The starting design was a 70-residue minibinder against a DUF6299 family protein from Amycolatopsis, possibly a single domain of it. All structures and binding outcomes here were computed, and none was measured in an assay.

Target: MSKRLATLATILATTGLLAAPPALADTSTITIDASGPLTVASAKVSGTYRCDRPVTPQTVFVSTSLGQNGISRTIGHGTFANCDGQPHSYTASGTFTEPPFVSGPVKATSLLMSLAATGLPLPNFLATATRDLSWQQ

Starting binder: QEIDYRFIFTIDLPVDEQKLEMMRPFLKMGLLKEFKESGSKIDGDIEIIYIFKNNGKEYTLRFILDKDDN

Predicted starting complex, target first:
């Protein structure tokens, strides 16, 4: 049986929780390949990343989004990154049901990010890249 | 409002609105993984709030977890 305190809210609004120090070296990289125009049916962004083996347990991801005129949409569901100090390829692809983009430039952004794998999932950004691509309706 | 527990975490991170939304699903996955690995069952409504600070601006991600997330 669950007790609910509908009139009580507990807020711990103070100085931030101390995160563990970053576990990864500051030498991580990510790139975005050039490509032809993207469409709702064929939105695909690829590239290469590299990150060193973490000294503390981390889960590392690649995520890619497209932006245009202040609106952005993430492509696909992201992918786990293999951080072994070697370059690896990635592909972000998916189908948009209702993309708000018009024909013209879109900005692809790829983000290599980590979460502490034990304890509080503290995020960190390891590398980011942007590239102007074309959208075609 | 039926929140049993509320946790607020403040973190310095060079985020903007785009990166905030890119991070949202992975951060939720990490939270659920932590509950699972700790052996804790979610037996009420838990609100988890991340406040990210970047150059004097605040960005907030809010998650509500309940028994359906077990």
């Amino acid at each position: 049986m669950s007790k609910r305190l509908a009139t009580l809210a507990t807020i711990l609004a103070t100085t931030g929780l101390l995160a563990a120090p970053p576990a990864l070296a500051d030498t991580s990289t990510i790139t975005i390949d050039a490509s032809g125009p993207l469409t709702v049916a064929s939105a695909k962004v690829s590239g290469t990343y590299r990150c060193d083996r973490p000294v503390t347990p981390q889960t590392v991801f690649v995520s890619t989004s497209l932006g245009q005129n202040g609106i952005s949409r993430t492509i696909g569901h992201g992918t786990f990154a293999n951080c072994d100090g070697q370059p690896h390829s990635y592909t972000a692809s998916g189908t948009f049901t209702e993309p708000p983009f018009v024909s013209g430039p879109v900005k692809a952004t790829s983000l290599l990010m980590s979460l502490a794998a034990t304890g509080l999932p503290l995020p960190n950004f390891l590398a980011t890249a942007t590239r102007d691509l074309s959208w075609q309706q | 409002q039926e929140i049993d527990y509320r946790f607020i975490f403040t973190i310095d991170l060079p985020v903007d609105e785009q990166k905030l939304e890119m991070m949202r699903p992975f951060l939720k996955m990490g939270l659920l993984k932590e509950f699972k690995e700790s052996g804790s069952k979610i037996d009420g409504d838990i609100e988890i709030i991340y406040i990210f600070k970047n150059n004097g601006k605040e960005y907030t991600l809010r998650f509500i977890l309940d028994k359906d997330d077990n």

The binder laid its first helix across the target's strands, with M22 against target S63, T64, S65 and L111, and F26 against target F61, S63, G78 and M113. Binder F9 and I11 in the first strand, L13 to V15 in the following loop, and Y50 and F52 in the second strand lined the target's largely hydrophobic stretch from L120 to F125. Each variant was built on, and compared with, the best design so far, called the template.

## Variant 1: D4->S/L31->Q

Predicted binding by the D4->S/L31->Q variant resembled that of the template. Loop position 4 only grazed the target, at R4 and L5 before and T10 after. In the helix, glutamine rested on target P121 as leucine had, suggesting that its methylene groups could supply this contact.

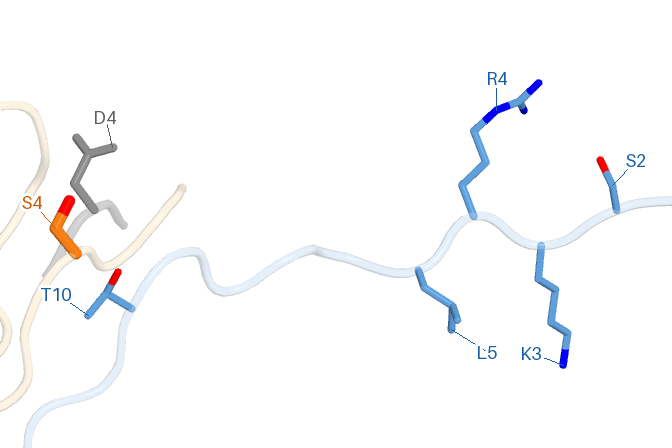
D4->S near target R4, L5 and T10, with the old side chain gray, the new one orange and target residues blue, as in all close-ups. These views use one predicted model apiece and draw its polar contacts as dashes; a bond that most other predictions lack is treated as absent in the text.

## Variant 2: L27->W/E34->M

Once L27->W/E34->M was made, the modelled interaction was severely undermined. In the helix, tryptophan traded leucine's packing against target P121 for a hydrogen bond to its backbone and contacts with target L115 and P123. Methionine lost glutamate's hydrogen bond to the target G119 backbone, and binder L13 and P14 left target F125. The bulky ring may have displaced the loop, though neither mutation was tested alone.

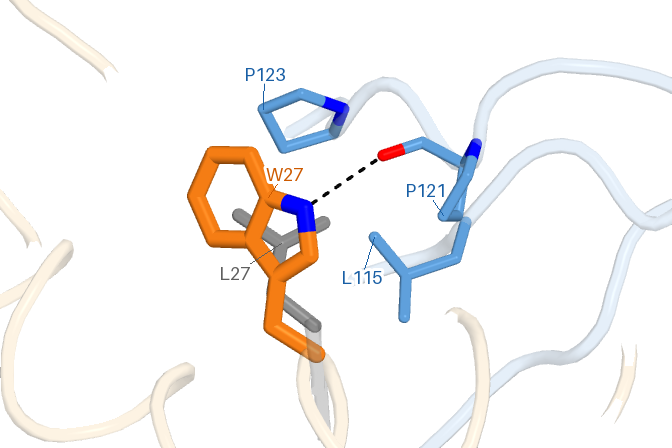
L27->W with target L115, P121 and P123.

## Variant 3: M22->S/K33->M

Introduced into the binder, M22->S/K33->M gave a badly compromised predicted affinity. No reliable pose emerged, so the new contacts were unknown. Serine is probably too short to cover methionine's patch at target S63 to S65 and L111, while methionine at helix position 33 cannot repeat lysine's hydrogen bond to the target A117 backbone.

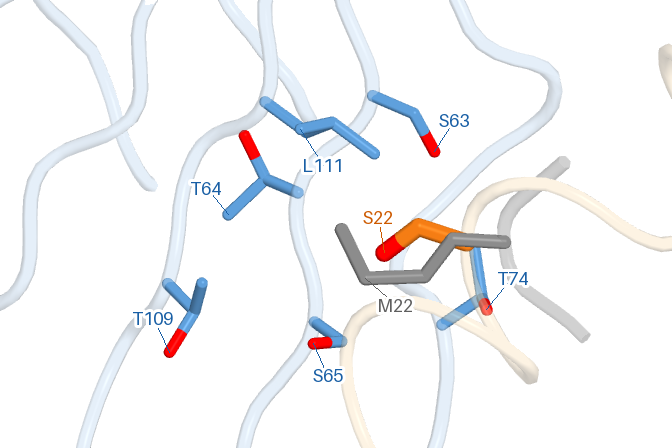
M22->S with target S63, T64, S65 and L111.

## Variant 4: M22->K/D45->E

With M22->K/D45->E in the binder, computed binding went down sharply. Again the binder could not be placed with confidence. Lysine has methionine's reach but would bring a charge onto an uncharged patch. In the second strand, the longer glutamate might also have disturbed the salt bridge from D45 to target R4.

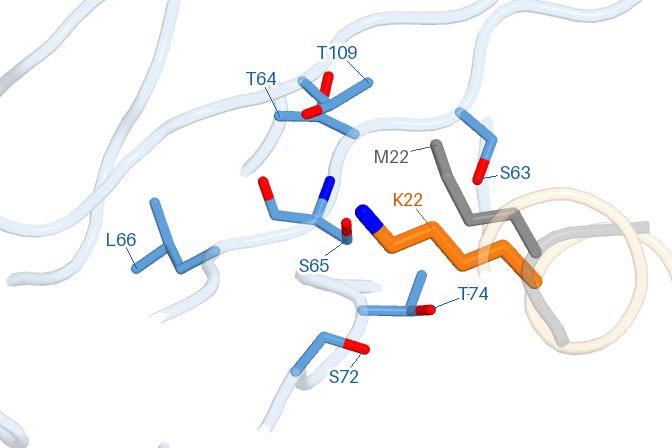
M22->K near target S63, T64 and S65, with the variant laid onto the earlier design's pose.

## Variant 5: P14->N

The P14->N form was predicted to grip the target about as tightly as the template. The loop proline had leaned on target F125, whereas asparagine only brushed it. That contact apparently mattered little, perhaps because neighbouring residues also covered the ring.

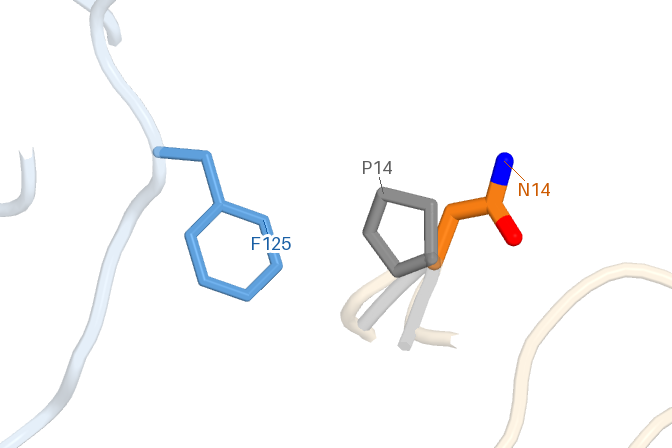
P14->N beside target F125.

## Variant 6: I11->Q

Predicted binding by the I11->Q variant surpassed that of the template. Isoleucine in the first strand had lain against target L122. Glutamine instead met target P123 and hydrogen-bonded to its backbone, and the pose shifted. A proline backbone offers a carbonyl oxygen, so the amide's ability to donate a hydrogen bond plausibly explained the gain. This variant became the template.

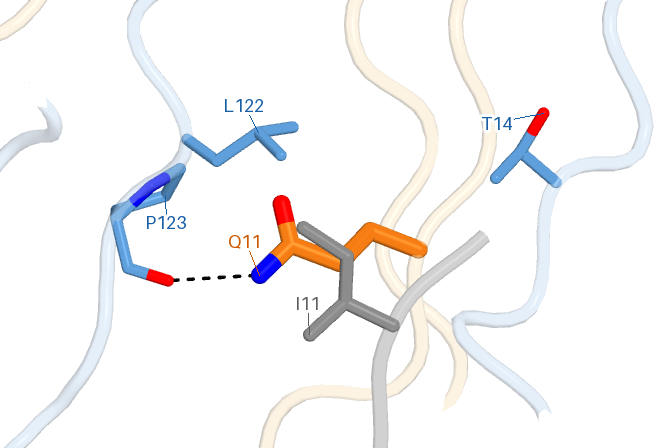
I11->Q with target L122 and P123.

## Variant 7: K33->W

Once K33->W was made, the modelled interaction was essentially preserved. Lysine's hydrogen bond to the target A117 backbone disappeared, and tryptophan found no lasting partner. The bond thus seemed dispensable, which pointed suspicion in variant 3 toward M22->S.

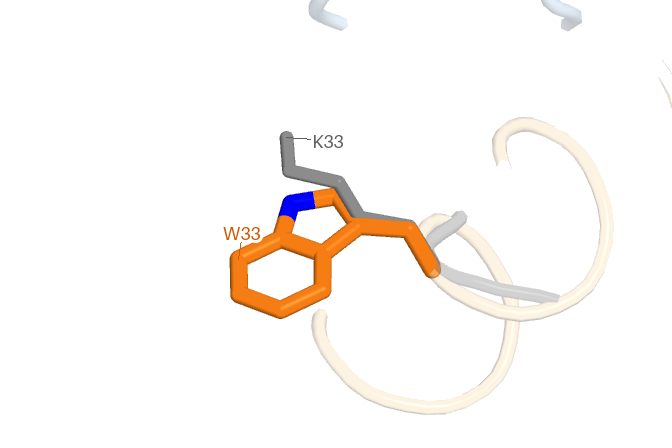
K33->W, with the old binder laid onto the new pose and no target residue close enough to draw.

## Variant 8: L13->V/M22->H

Introducing L13->V/M22->H greatly compromised the predicted affinity. The complex had no dependable pose. Valine shortened the loop side chain that had reached target P123 and F125, and histidine set a rigid, polar ring where flexible methionine had fitted. Either could have been responsible.

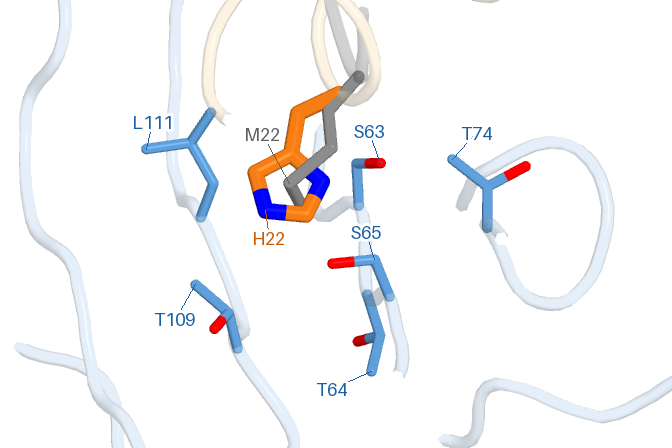
M22->H with target S63, T64, S65 and L111.

## Variant 9: F9->Y/L13->N

When F9->Y/L13->N was made, computed binding fell steeply. Tyrosine kept the strand's contact with target L120 but lost target L12. Asparagine still touched target F125 and hydrogen-bonded to the target P123 backbone, while binder P14 slipped off F125. The new bond evidently did not offset the costs, which may have included losing leucine's hydrophobic surface.

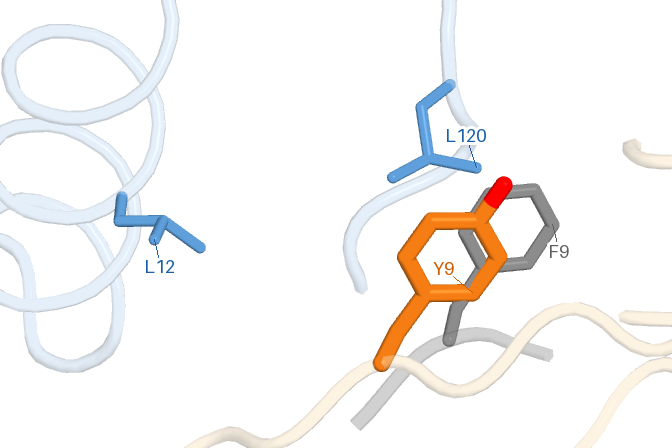
F9->Y with target L12 and L120.

## Variant 10: K41->E/I48->V

The K41->E/I48->V form was predicted to grip the target more tightly. Neither loop position 41 nor strand position 48 made a consistent target contact, before or after. The pose shifted, bringing binder I3 to Y5 against target L8 and A9, with a hydrogen bond between backbones, while binder F9 left target L12 and L120. Any effect was presumably indirect and could not be assigned to either mutation. Both entered the template.

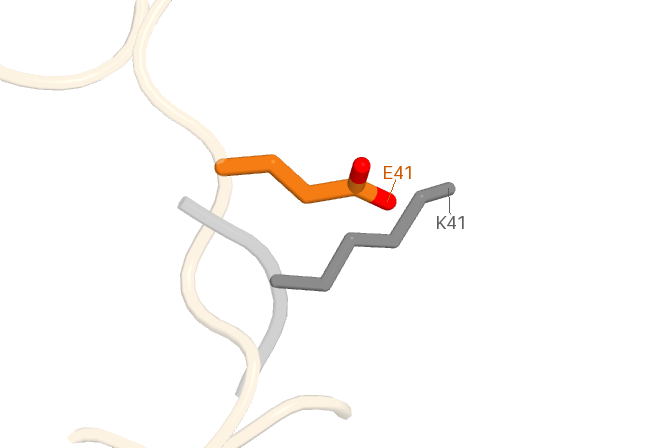
K41->E, with no target residue close enough to draw.

## Variant 11: L13->H/K33->E

Predicted binding by the L13->H/K33->E variant trailed far behind that of the template. Histidine retained target F125 but gave up target P123 and hydrogen-bonded to target T15 as the pose moved. Glutamate lost the contact that K33 now made with target F80. Position 33 had tolerated tryptophan, making L13->H the likelier cause, although the charge reversal could also have contributed.

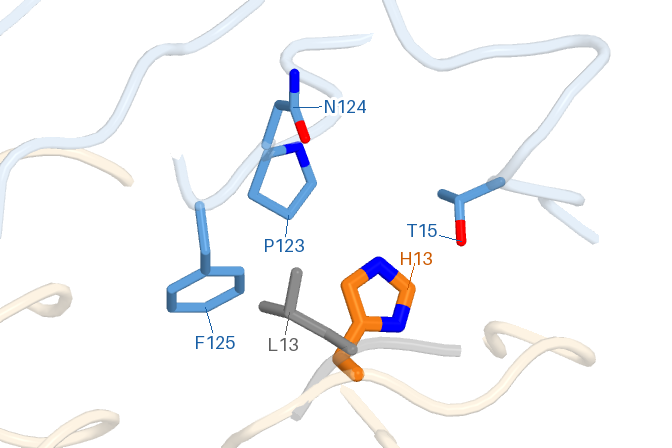
L13->H with target T15, P123 and F125.

## Variant 12: F26->L/S38->E

Once F26->L/S38->E was made, the modelled interaction was strengthened. Leucine kept phenylalanine's contacts with target F61, S63, G78 and M113 and shed those with target V62 and T79. Binder Q18 gained packing against target S65 and S72, and binder P25 against target H77, so the smaller side chain may have let the helix settle. Helix position 38 stayed clear of the target, but a contribution from glutamate could not be excluded. Both mutations were carried forward.

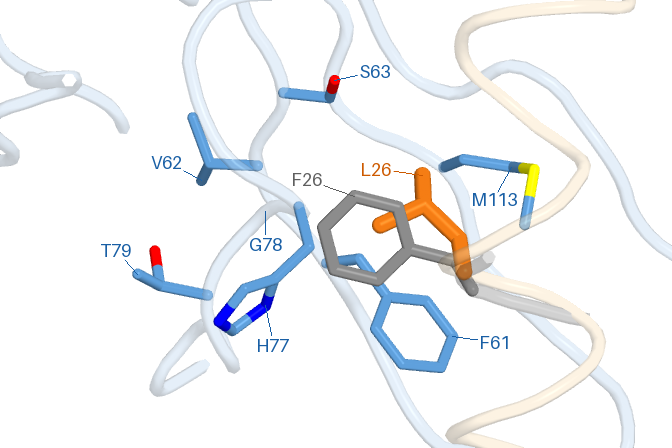
F26->L with target F61, S63, G78 and M113.

## Variant 13: F9->V/Q11->D

Introduced together, F9->V/Q11->D gave a compromised predicted affinity. Phenylalanine had covered target P121 and L122, but valine scarcely reached L122. Aspartate lost glutamine's hold on target L122 and P123, including the hydrogen bond. Both replacements are shorter, and a carboxylate cannot donate to a carbonyl, which probably explained the strand's weaker engagement.

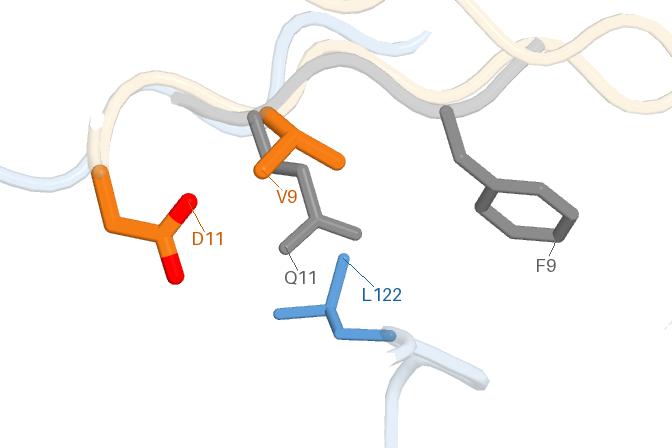
F9->V/Q11->D near target L122, with the old binder laid onto the new pose.

## Variant 14: V15->A

With V15->A in the binder, computed binding stayed roughly level. Valine had sat against target F125, and alanine only skimmed it. Like P14, this loop residue appeared to be a minor contributor, though new contacts from binder Y5 and F7 to target M1 may have masked a cost.

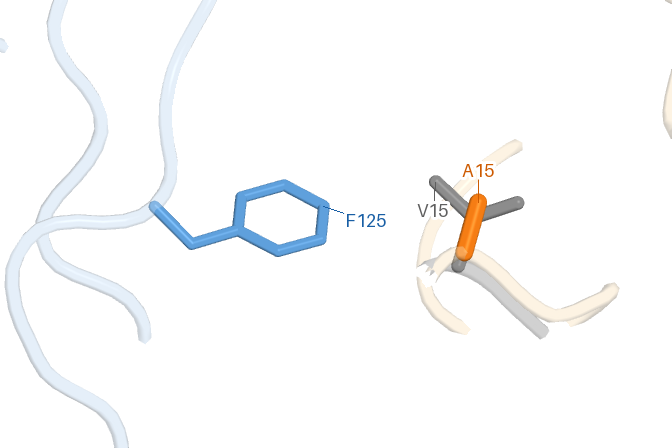
V15->A beside target F125, with the old binder laid onto the new pose.

## Variant 15: E21->T

The E21->T form was predicted to hold the target about as tightly as the template. Both side chains made only glancing contact with target T74, so the charge at this helix position seemed unimportant. Nearby, binder Q18 exchanged packing against target S65 for a hydrogen bond to target T109.

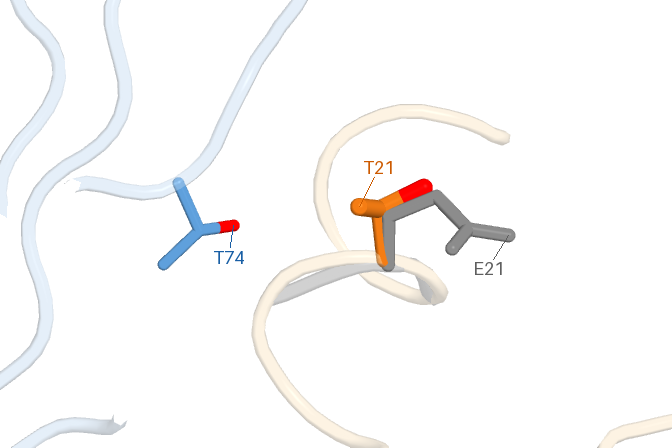
E21->T near target T74, with the old binder laid onto the new pose.

## Variant 16: F9->K/M22->I

Predicted binding by the F9->K/M22->I variant fell well short of the template's. Lysine lay along target L120 and L122, leaving P121. Isoleucine kept target T64 and S65 but swapped S63 for L111. The pose shifted, and binder Q18 and P25 lost their packing against target S65 and H77. A charge among leucines, or a beta-branched residue that seated the helix differently, could each have hurt.

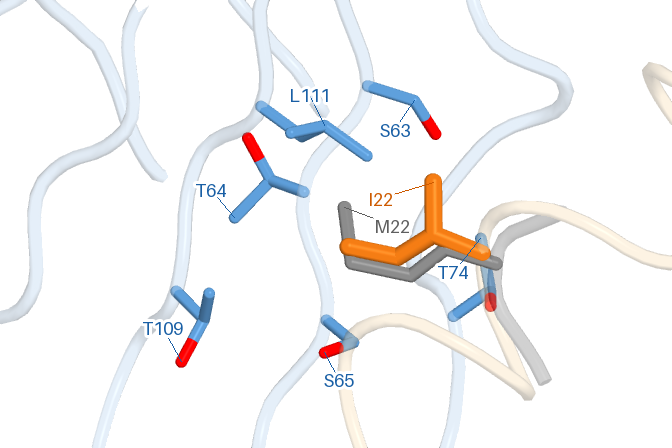
M22->I with target S63, T64, S65 and L111, the old binder laid onto the new pose.

## Variant 17: L13->Q/M29->L

Once L13->Q/M29->L was made, the modelled interaction was heavily undermined. Glutamine left target F125 to hydrogen-bond with target T15, and binder Q11 lost its bond to the target P123 backbone. In the helix, leucine kept methionine's contact with target F61 but not F80. A polar residue at 13 may have pulled the loop out of place, though the two mutations were not separated.

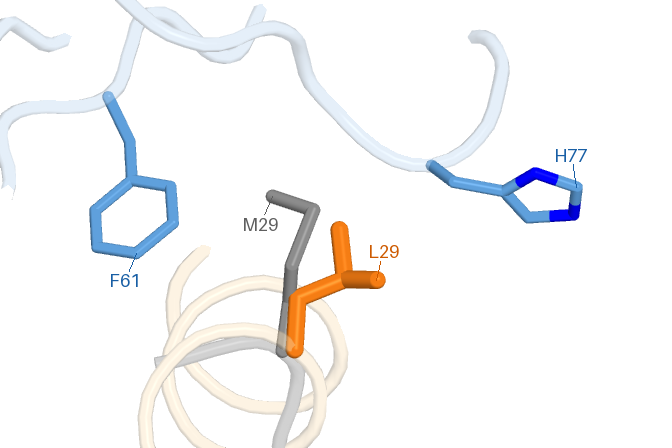
M29->L near target F61 and H77, with the old binder laid onto the new pose.

## What the target wants from a binder

The best design was variant 12, carrying I11->Q/F26->L/S38->E/K41->E/I48->V. Its predicted binding far exceeded that of the start, and its interface was modelled with confidence.

Final binder: QEIDYRFIFTQDLPVDEQKLEMMRPLLKMGLLKEFKEEGSEIDGDIEVIYIFKNNGKEYTLRFILDKDDN

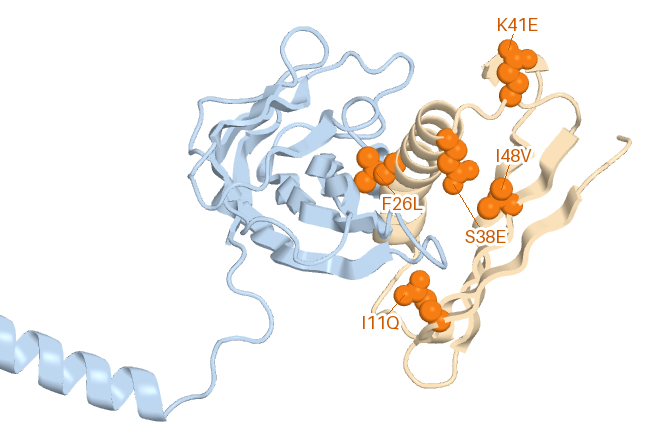
The final complex, with the target pale blue, the binder pale orange and side chains that differ from the start as orange spheres.

Along target P121 to F125, the predictions favored hydrophobic cover combined with hydrogen bonds to the backbone. That meant phenylalanine at binder position 9, leucine at 13 and glutamine at 11, the only gain traced to a single mutation. Binder Y50, never varied, supplied a further bond to the target P121 backbone.

Across the target's strands, they favored flexible, unbranched methionine at binder position 22, over target S63 to S65, and leucine at 26, between target F61 and M113. Binder M23, L27 and M29 completed this hydrophobic face. Positions 4, 14, 15, 21, 31 and 33 each tolerated a substitution.

The predictions argued against shorter or more polar residues at 9 and 13, aspartate at 11, tryptophan at 27 and any tested replacement of M22. Each came with a second mutation, so these warnings rest on inference, firmest at 13 and 22, where every substitution accompanied a large predicted loss.